The starting design is a nanobody (VHH) modelled against a mostly helical surface of its target, a TIGR04540 family protein from Clostridia.

Target sequence: MRKVYKNPKELATCLKDLVDLYLDDLMTYEKLEEKVSKIVEANKNSIYKNEVINTKLANVLGDLRIDVINKIVKEKN

Starting nanobody: EVQLLESGGGLVQPGGSLRLSCAASGFHVEFFRTSWVRQAPGKGPEWVSAIEADTGSLDYADSVKGRFTISRDNSKNTLYLQMNSLRAEDTAVYYCAKHRYHRNYSPRFRGQGTLVTVSS

The predicted pose of the binder on its target:
């Protein structure tokens, strides 16, 4: 099942928790890349505005997690 | 899988210089606190220097301040330690280490180490 999130804070929390698994050595980068890519594909317009992660998500994620997500998205393009 | 590979150690005279390298794979060095730790013969490990993920802030043990410089090259996924004005007491096996985000004082992974010997 592919997850589409209607609530911006729920989406941001999902991404935050995934990135934290990677940052705490509980998930490999390859697995993180796979999961984040699927969520971004399903929710692209909710996450990005003018190719920047929107402010509501950014406030939950913080700069480091944003940098991780952006690196994954850039590498997939 | 996370791997760290230290290199650049060797025999050097007191007052000399060496540059250590740590090639990382399985993670991106820019997103983690990374550090250098050394272990002299017959002694416990001693923290040397660290670079923080969030701020990029650099920190050094008092024993090496002004002589050692930690740095990283994110494009090569490599951590460095420039060691100048070396002394006999700097003789040790040097390890680079990767820390967890939420438990950053307890390193999870380190490499095999590279031996630095400072001797006349």
């Amino acid at each position: 099942m592919r997850k589409v999130y209607k609530n911006p804070k729920e989406l941001a929390t999902c991404l935050k928790d995934l990135v934290d698994l990677y940052l705490d050595d509980l998930m490999t980068y390859e697995k993180l890349e796979e999961k984040v890519s699927k969520i971004v594909e399903a929710n692209k317009n909710s996450i990005y505005k003018n190719e920047v992660i929107n402010t509501k998500l950014a406030n939950v994620l913080g700069d480091l997690r944003i940098d991780v997500i952006n690196k994954i998205v850039k590498e997939k393009n | 899988e996370v791997q760290l590979l230290e290199s650049g150690g060797g025999l050097v005279q007191p007052g000399g210089s060496l540059r250590l390298s740590c090639a990382a794979s399985g993670f991106h060095v820019e997103f983690f606190r990374t550090s250098w730790v050394r272990q002299a013969p017959g002694k416990g490990p001693e923290w040397v220097s660290a670079i923080e993920a969030d701020t990029g802030s650099l920190d050094y043990a008092d024993s090496v301040k002004g002589r050692f410089t930690i740095s990283r090259d994110n494009s090569k996924n490599t951590l460095y330690l420039q060691m100048n004005s070396l002394r006999a007491e700097d003789t040790a096996v040097y390890y680079c280490a990767k820390h967890r985000y939420h438990r950053n004082y307890s390193p999870r992974f380190r490499g095999q180490g590279t031996l630095v010997t400072v001797s006349s």

All structures and outcomes here are computed predictions, and real binding may differ. Residues are numbered sequentially along each chain, not by an antibody scheme.

The binder's CDR1 loop lies across target residues Tyr22, Leu23, Tyr29, Leu64, Asp67, Val68 and Lys71. Its CDR3 loop also reaches Leu23 and Leu64, and covers an acidic patch formed by target Asp20, Asp24 and Asp25. Each variant is compared with its parent, the best design up to that point.

## Variant 1: R108K

Problem: Binder Arg108, in CDR3, rests against Asp25 in a target loop. What happens when lysine takes its place?

Solution: Predicted binding is reduced, and the parent stays. The variant cannot be placed reliably on the target. Both residues are positive, so arginine's reach or broad guanidinium group may be what matters.

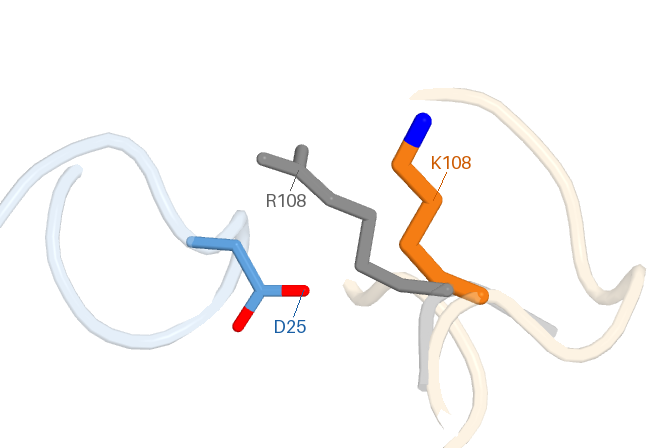
R108K is overlaid on the parent's pose near target Asp25, with the old side chain gray, the new one orange and the target blue. The close-ups each come from a single predicted structure, whose polar contacts are dashed; some don't hold up in repeat predictions, and the text doesn't count them.

## Variant 2: S106I

Problem: Binder Ser106, in CDR3, has no consistent contact with the target. What does a hydrophobic, branched isoleucine do here?

Solution: Predicted binding is greatly improved, and this variant becomes the parent. Ile106 makes no lasting contact either, so contacts do not explain the gain. It may help hold CDR3 in a suitable shape.

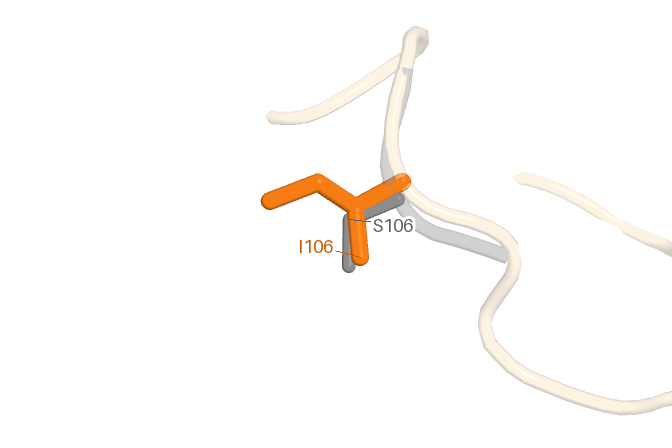
S106I is shown with no target residue close enough to draw.

## Variant 3: F32L

Problem: Binder Phe32, in CDR1, lies against Tyr22 and Leu23 on a target helix. How does leucine compare?

Solution: The replacement is predicted to be very harmful, so Phe32 stays. No dependable pose emerges. Leucine is hydrophobic too, but probably cannot cover this surface as a flat aromatic ring does.

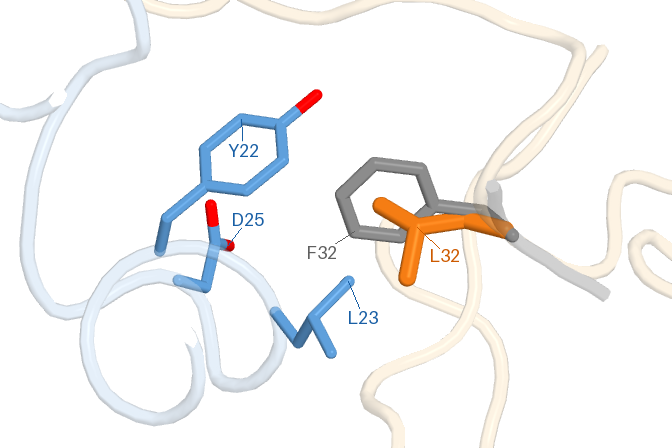
F32L is shown beside target Tyr22, Leu23 and Asp25.

## Variant 4: Y101H

Problem: Binder Tyr101, in CDR3, touches target Leu23 and Leu64, while its backbone hydrogen-bonds to Asp24 and to the backbone of Leu23. What follows from replacing it with histidine?

Solution: Y101H is predicted to destabilize the complex strongly and is dropped. The variant's placement is uncertain, but a smaller, more polar ring plausibly fits the leucines poorly, which could also unsettle the backbone bonds.

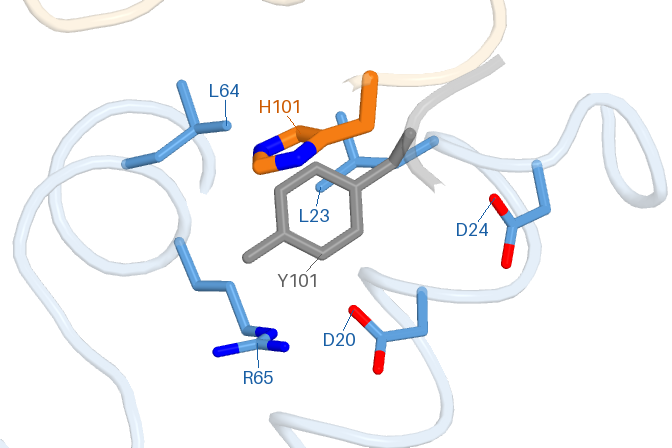
Y101H is overlaid on the parent's pose among target Asp20, Leu23, Asp24, Leu64 and Arg65.

## Variant 5: F31W

Problem: Binder Phe31, in CDR1, nestles against Leu64, Asp67, Val68 and Lys71 along a target helix. How does the larger tryptophan fare?

Solution: Predicted binding is sharply reduced, and Phe31 remains. The model settles on no clear arrangement. Tryptophan's fused rings may be the wrong size or shape for the space that phenylalanine occupies.

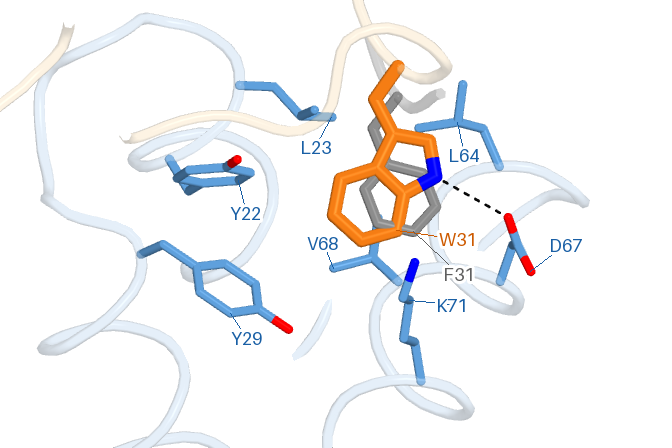
F31W is shown with target residues including Leu64, Asp67, Val68 and Lys71.

## Variant 6: R100E

Problem: Binder Arg100, in CDR3, lies against target Asp24 and Asp25. What is the effect of glutamate here?

Solution: It is predicted to be very harmful, and the parent stands. Glu100's contacts cannot be assigned with confidence. The likely cause is that a positive charge suited to the aspartates gives way to one they repel.

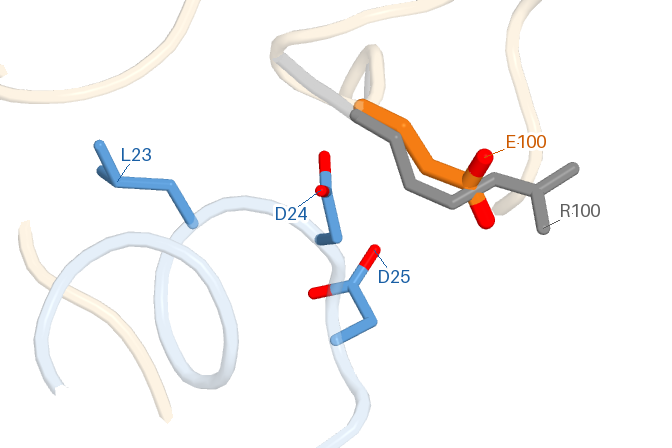
R100E is shown near target Leu23, Asp24 and Asp25.

## Variant 7: F32Y

Problem: Tyrosine adds a hydroxyl to binder Phe32, the ring that meets target Tyr22 and Leu23. How does the complex respond?

Solution: The replacement is predicted to destabilize it greatly and is not kept. No trustworthy pose is available, though the hydroxyl may be crowded or lack a partner. Together with F32L, this suggests that neither hydrophobicity nor aromaticity alone suffices.

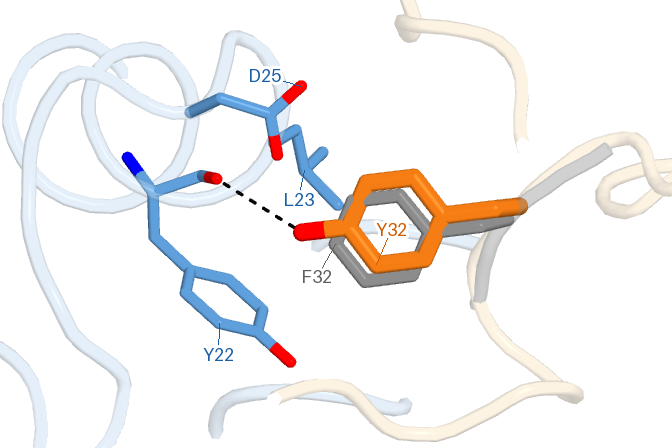
F32Y appears with target Tyr22, Leu23 and Asp25.

## Variant 8: F31M

Problem: What happens when flexible methionine replaces binder Phe31 against target Leu64, Asp67, Val68 and Lys71?

Solution: Predicted binding is much reduced, so the parent is retained. Where Met31 sits is unclear. A slender, mobile chain probably offers the helix less surface than a rigid ring, and costs more to hold still.

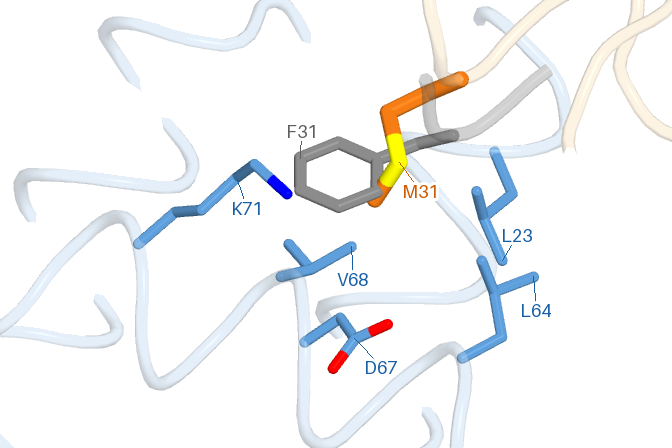
F31M is shown among target Leu23, Leu64, Asp67, Val68 and Lys71.

## Variant 9: R100N

Problem: Binder Arg100, beside target Asp24 and Asp25, becomes a neutral, polar asparagine. What is the result?

Solution: R100N is predicted to be highly harmful and is set aside. The binding geometry is unresolved. Since a neutral residue also fares badly, repulsion is unlikely to be the whole story of R100E: the site seems to need arginine's charge, its length, or both.

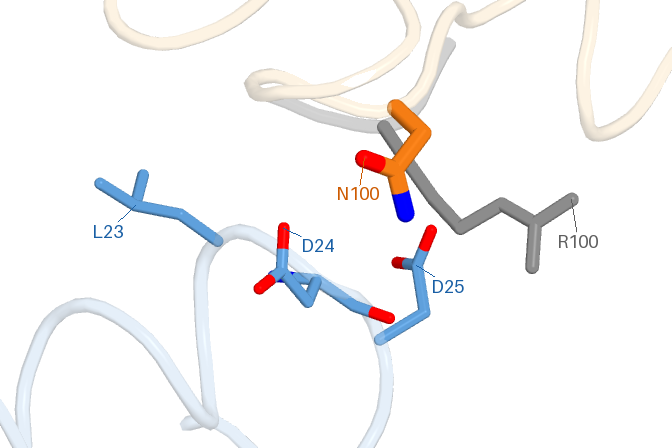
R100N appears beside target Leu23, Asp24 and Asp25.

## Variant 10: A53I

Problem: In the parent, binder Ala53 in CDR2 touches target Leu64. What does the bulkier isoleucine do?

Solution: Predicted binding is reduced, and Ala53 stays. Ile53 still touches Leu64 and gains no other partner. The contacts do not explain the loss, though the added bulk may crowd the loop.

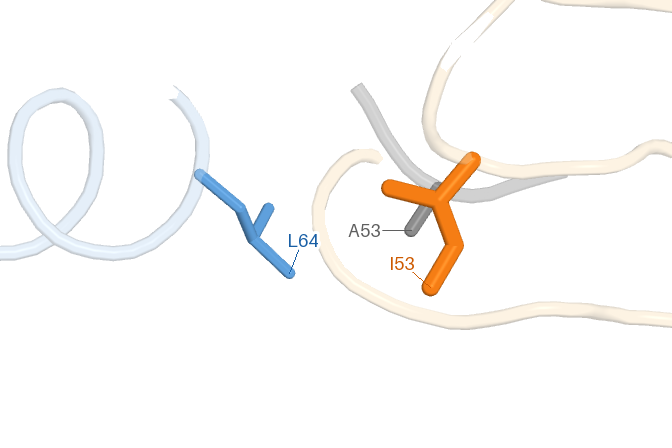
A53I is shown next to target Leu64.

## Variant 11: R108K

Problem: Binder Arg108 still rests on target Asp25. How does lysine fare now that the parent carries Ile106?

Solution: It is predicted to destabilize the complex severely, so Arg108 is kept. Lys108 only grazes Asp25. Both tests of this replacement suggest that positive charge alone does not stand in for arginine's longer, broader side chain.

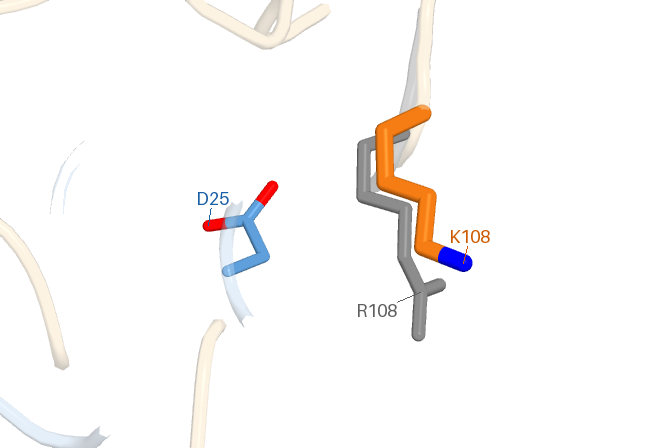
R108K is shown next to target Asp25.

## Variant 12: F31V

Problem: Binder Phe31 spans target Leu64, Asp67, Val68 and Lys71. What changes with a small, branched valine?

Solution: Predicted binding is greatly reduced, and the parent stays. Val31 merely brushes target Leu23 and Leu64. Backbone hydrogen bonds are lost from binder His28 to target Tyr22, and from binder Tyr101 and His102 to target Asp24. New hydrogen bonds join the backbone of binder Glu1 to target Glu30, and binder His28 to target Glu75.

These changes suggest that the whole binder shifts. With tryptophan and methionine also disfavored, phenylalanine's particular shape seems to anchor the pose.

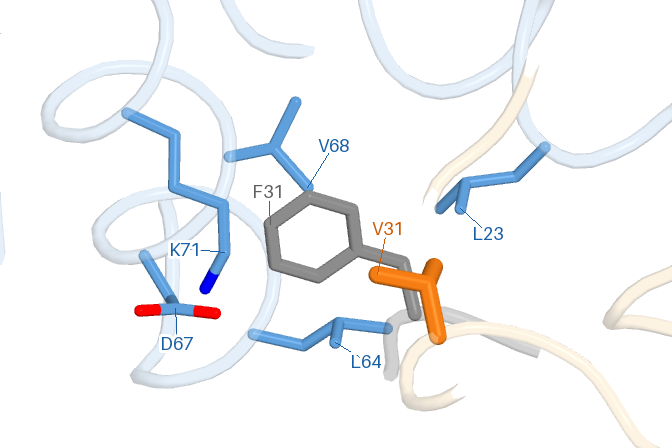
F31V appears among target Leu23, Leu64, Asp67, Val68 and Lys71.

## Variant 13: H102R

Problem: Binder His102, in CDR3, contacts target Asp20 and Asp24, and hydrogen-bonds to Asp24 through both backbone and side chain. How does arginine compare?

Solution: H102R is predicted to be very harmful and is discarded. The model gives no firm placement. Although arginine's charge complements the patch, its length may prevent the close hydrogen bonding that compact histidine allows.

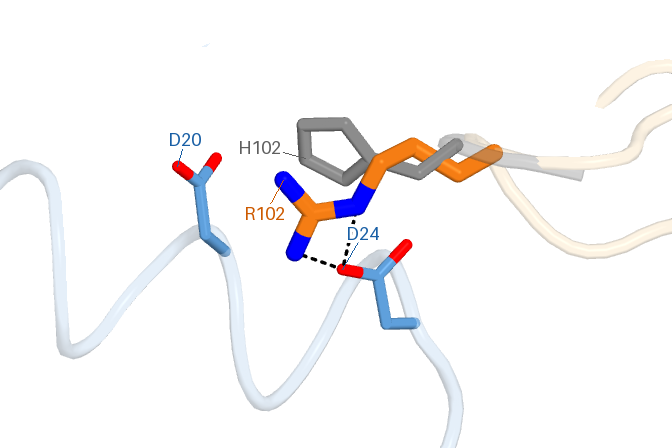
H102R is shown with target Asp20 and Asp24.

## Variant 14: N104P

Problem: Binder Asn104, in CDR3, has no regular partner on the target. What does proline do here?

Solution: N104P is predicted to stabilize the complex and joins S106I in the parent. Pro104 also lacks a regular partner, so the effect appears indirect. Proline restricts the backbone and may favor the loop's bound shape.

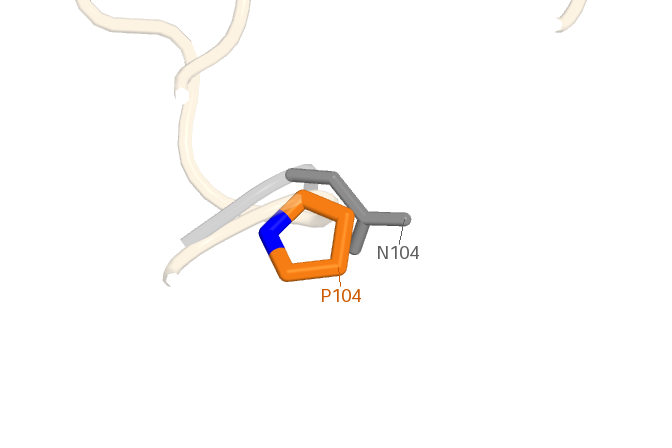
N104P is shown with no target residue near enough to include.

## Variant 15: L58T

Problem: Binder Leu58, in CDR2, makes no persistent target contact. What follows when it becomes a smaller, polar threonine?

Solution: The replacement is predicted to be helpful and is carried forward. Thr58 does not engage the target consistently either, leaving the gain unexplained by contacts. Threonine may better suit the local backbone or exposure to water.

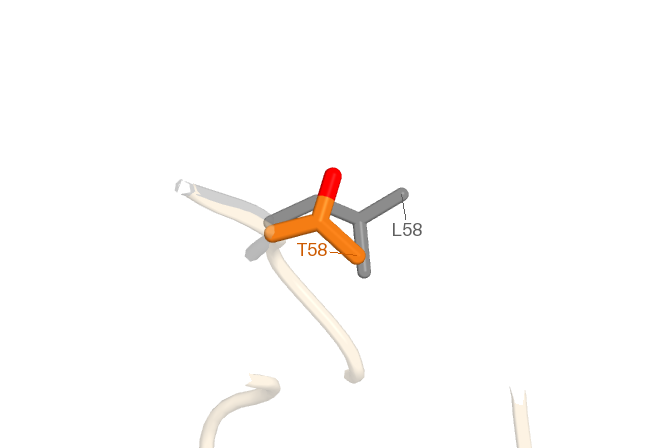
L58T is shown with no target residue in drawing range.

## Variant 16: D54G

Problem: Binder Asp54, in CDR2, touches target Leu64 and Asp67, placing like charges close together. What happens when glycine removes the side chain?

Solution: Predicted binding is essentially unchanged, and the parent is kept. Gly54 only skims target Leu64. Elsewhere, binder Tyr101 gains contact with target Arg65, while binder Arg108 loses contact with target Asp25. Relief from repulsion may be offset by lost packing or greater flexibility.

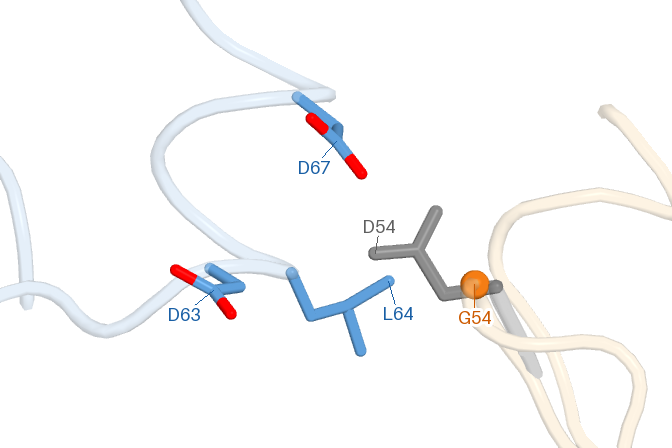
D54G is shown near target Asp63, Leu64 and Asp67.

## The resulting design

The best design overall carries S106I, N104P and L58T. Its predicted binding is greatly improved over the start, and its interface is modelled with confidence. It keeps the starting contacts and adds binder Ala53 on target Leu64, binder Asp54 on target Leu64 and Asp67, and binder Phe109 on target Asp25.

Final nanobody: EVQLLESGGGLVQPGGSLRLSCAASGFHVEFFRTSWVRQAPGKGPEWVSAIEADTGSTDYADSVKGRFTISRDNSKNTLYLQMNSLRAEDTAVYYCAKHRYHRPYIPRFRGQGTLVTVSS

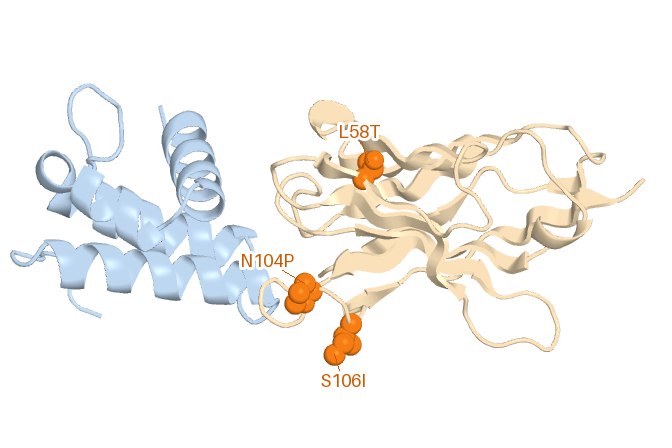
The final complex is shown with the target pale blue, the binder pale orange and the side chains that differ from the start as orange spheres.

## What this target wants

In CDR1, the predictions favor Phe31 against the target helix bearing Leu64 and Val68, and Phe32 against target Tyr22 and Leu23. In CDR3, they favor Tyr101 across target Leu23 and Leu64, a compact, hydrogen-bonding His102 at target Asp24, and long, positive Arg100 and Arg108 over the acidic patch. Salt bridges from binder Glu30 to target Lys71 and from binder Lys98 to target Asp25 persist, as does the backbone bond from binder His28 to target Tyr22, though no variant replaces these residues.

The predictions argue against reshaping the aromatic side chains, even conservatively, replacing either arginine, putting arginine at binder position 102, or enlarging binder Ala53 to isoleucine. They favor keeping the contact residues intact while tuning loop positions with no direct hold on the target, here with Ile106 above all, along with Pro104 and Thr58.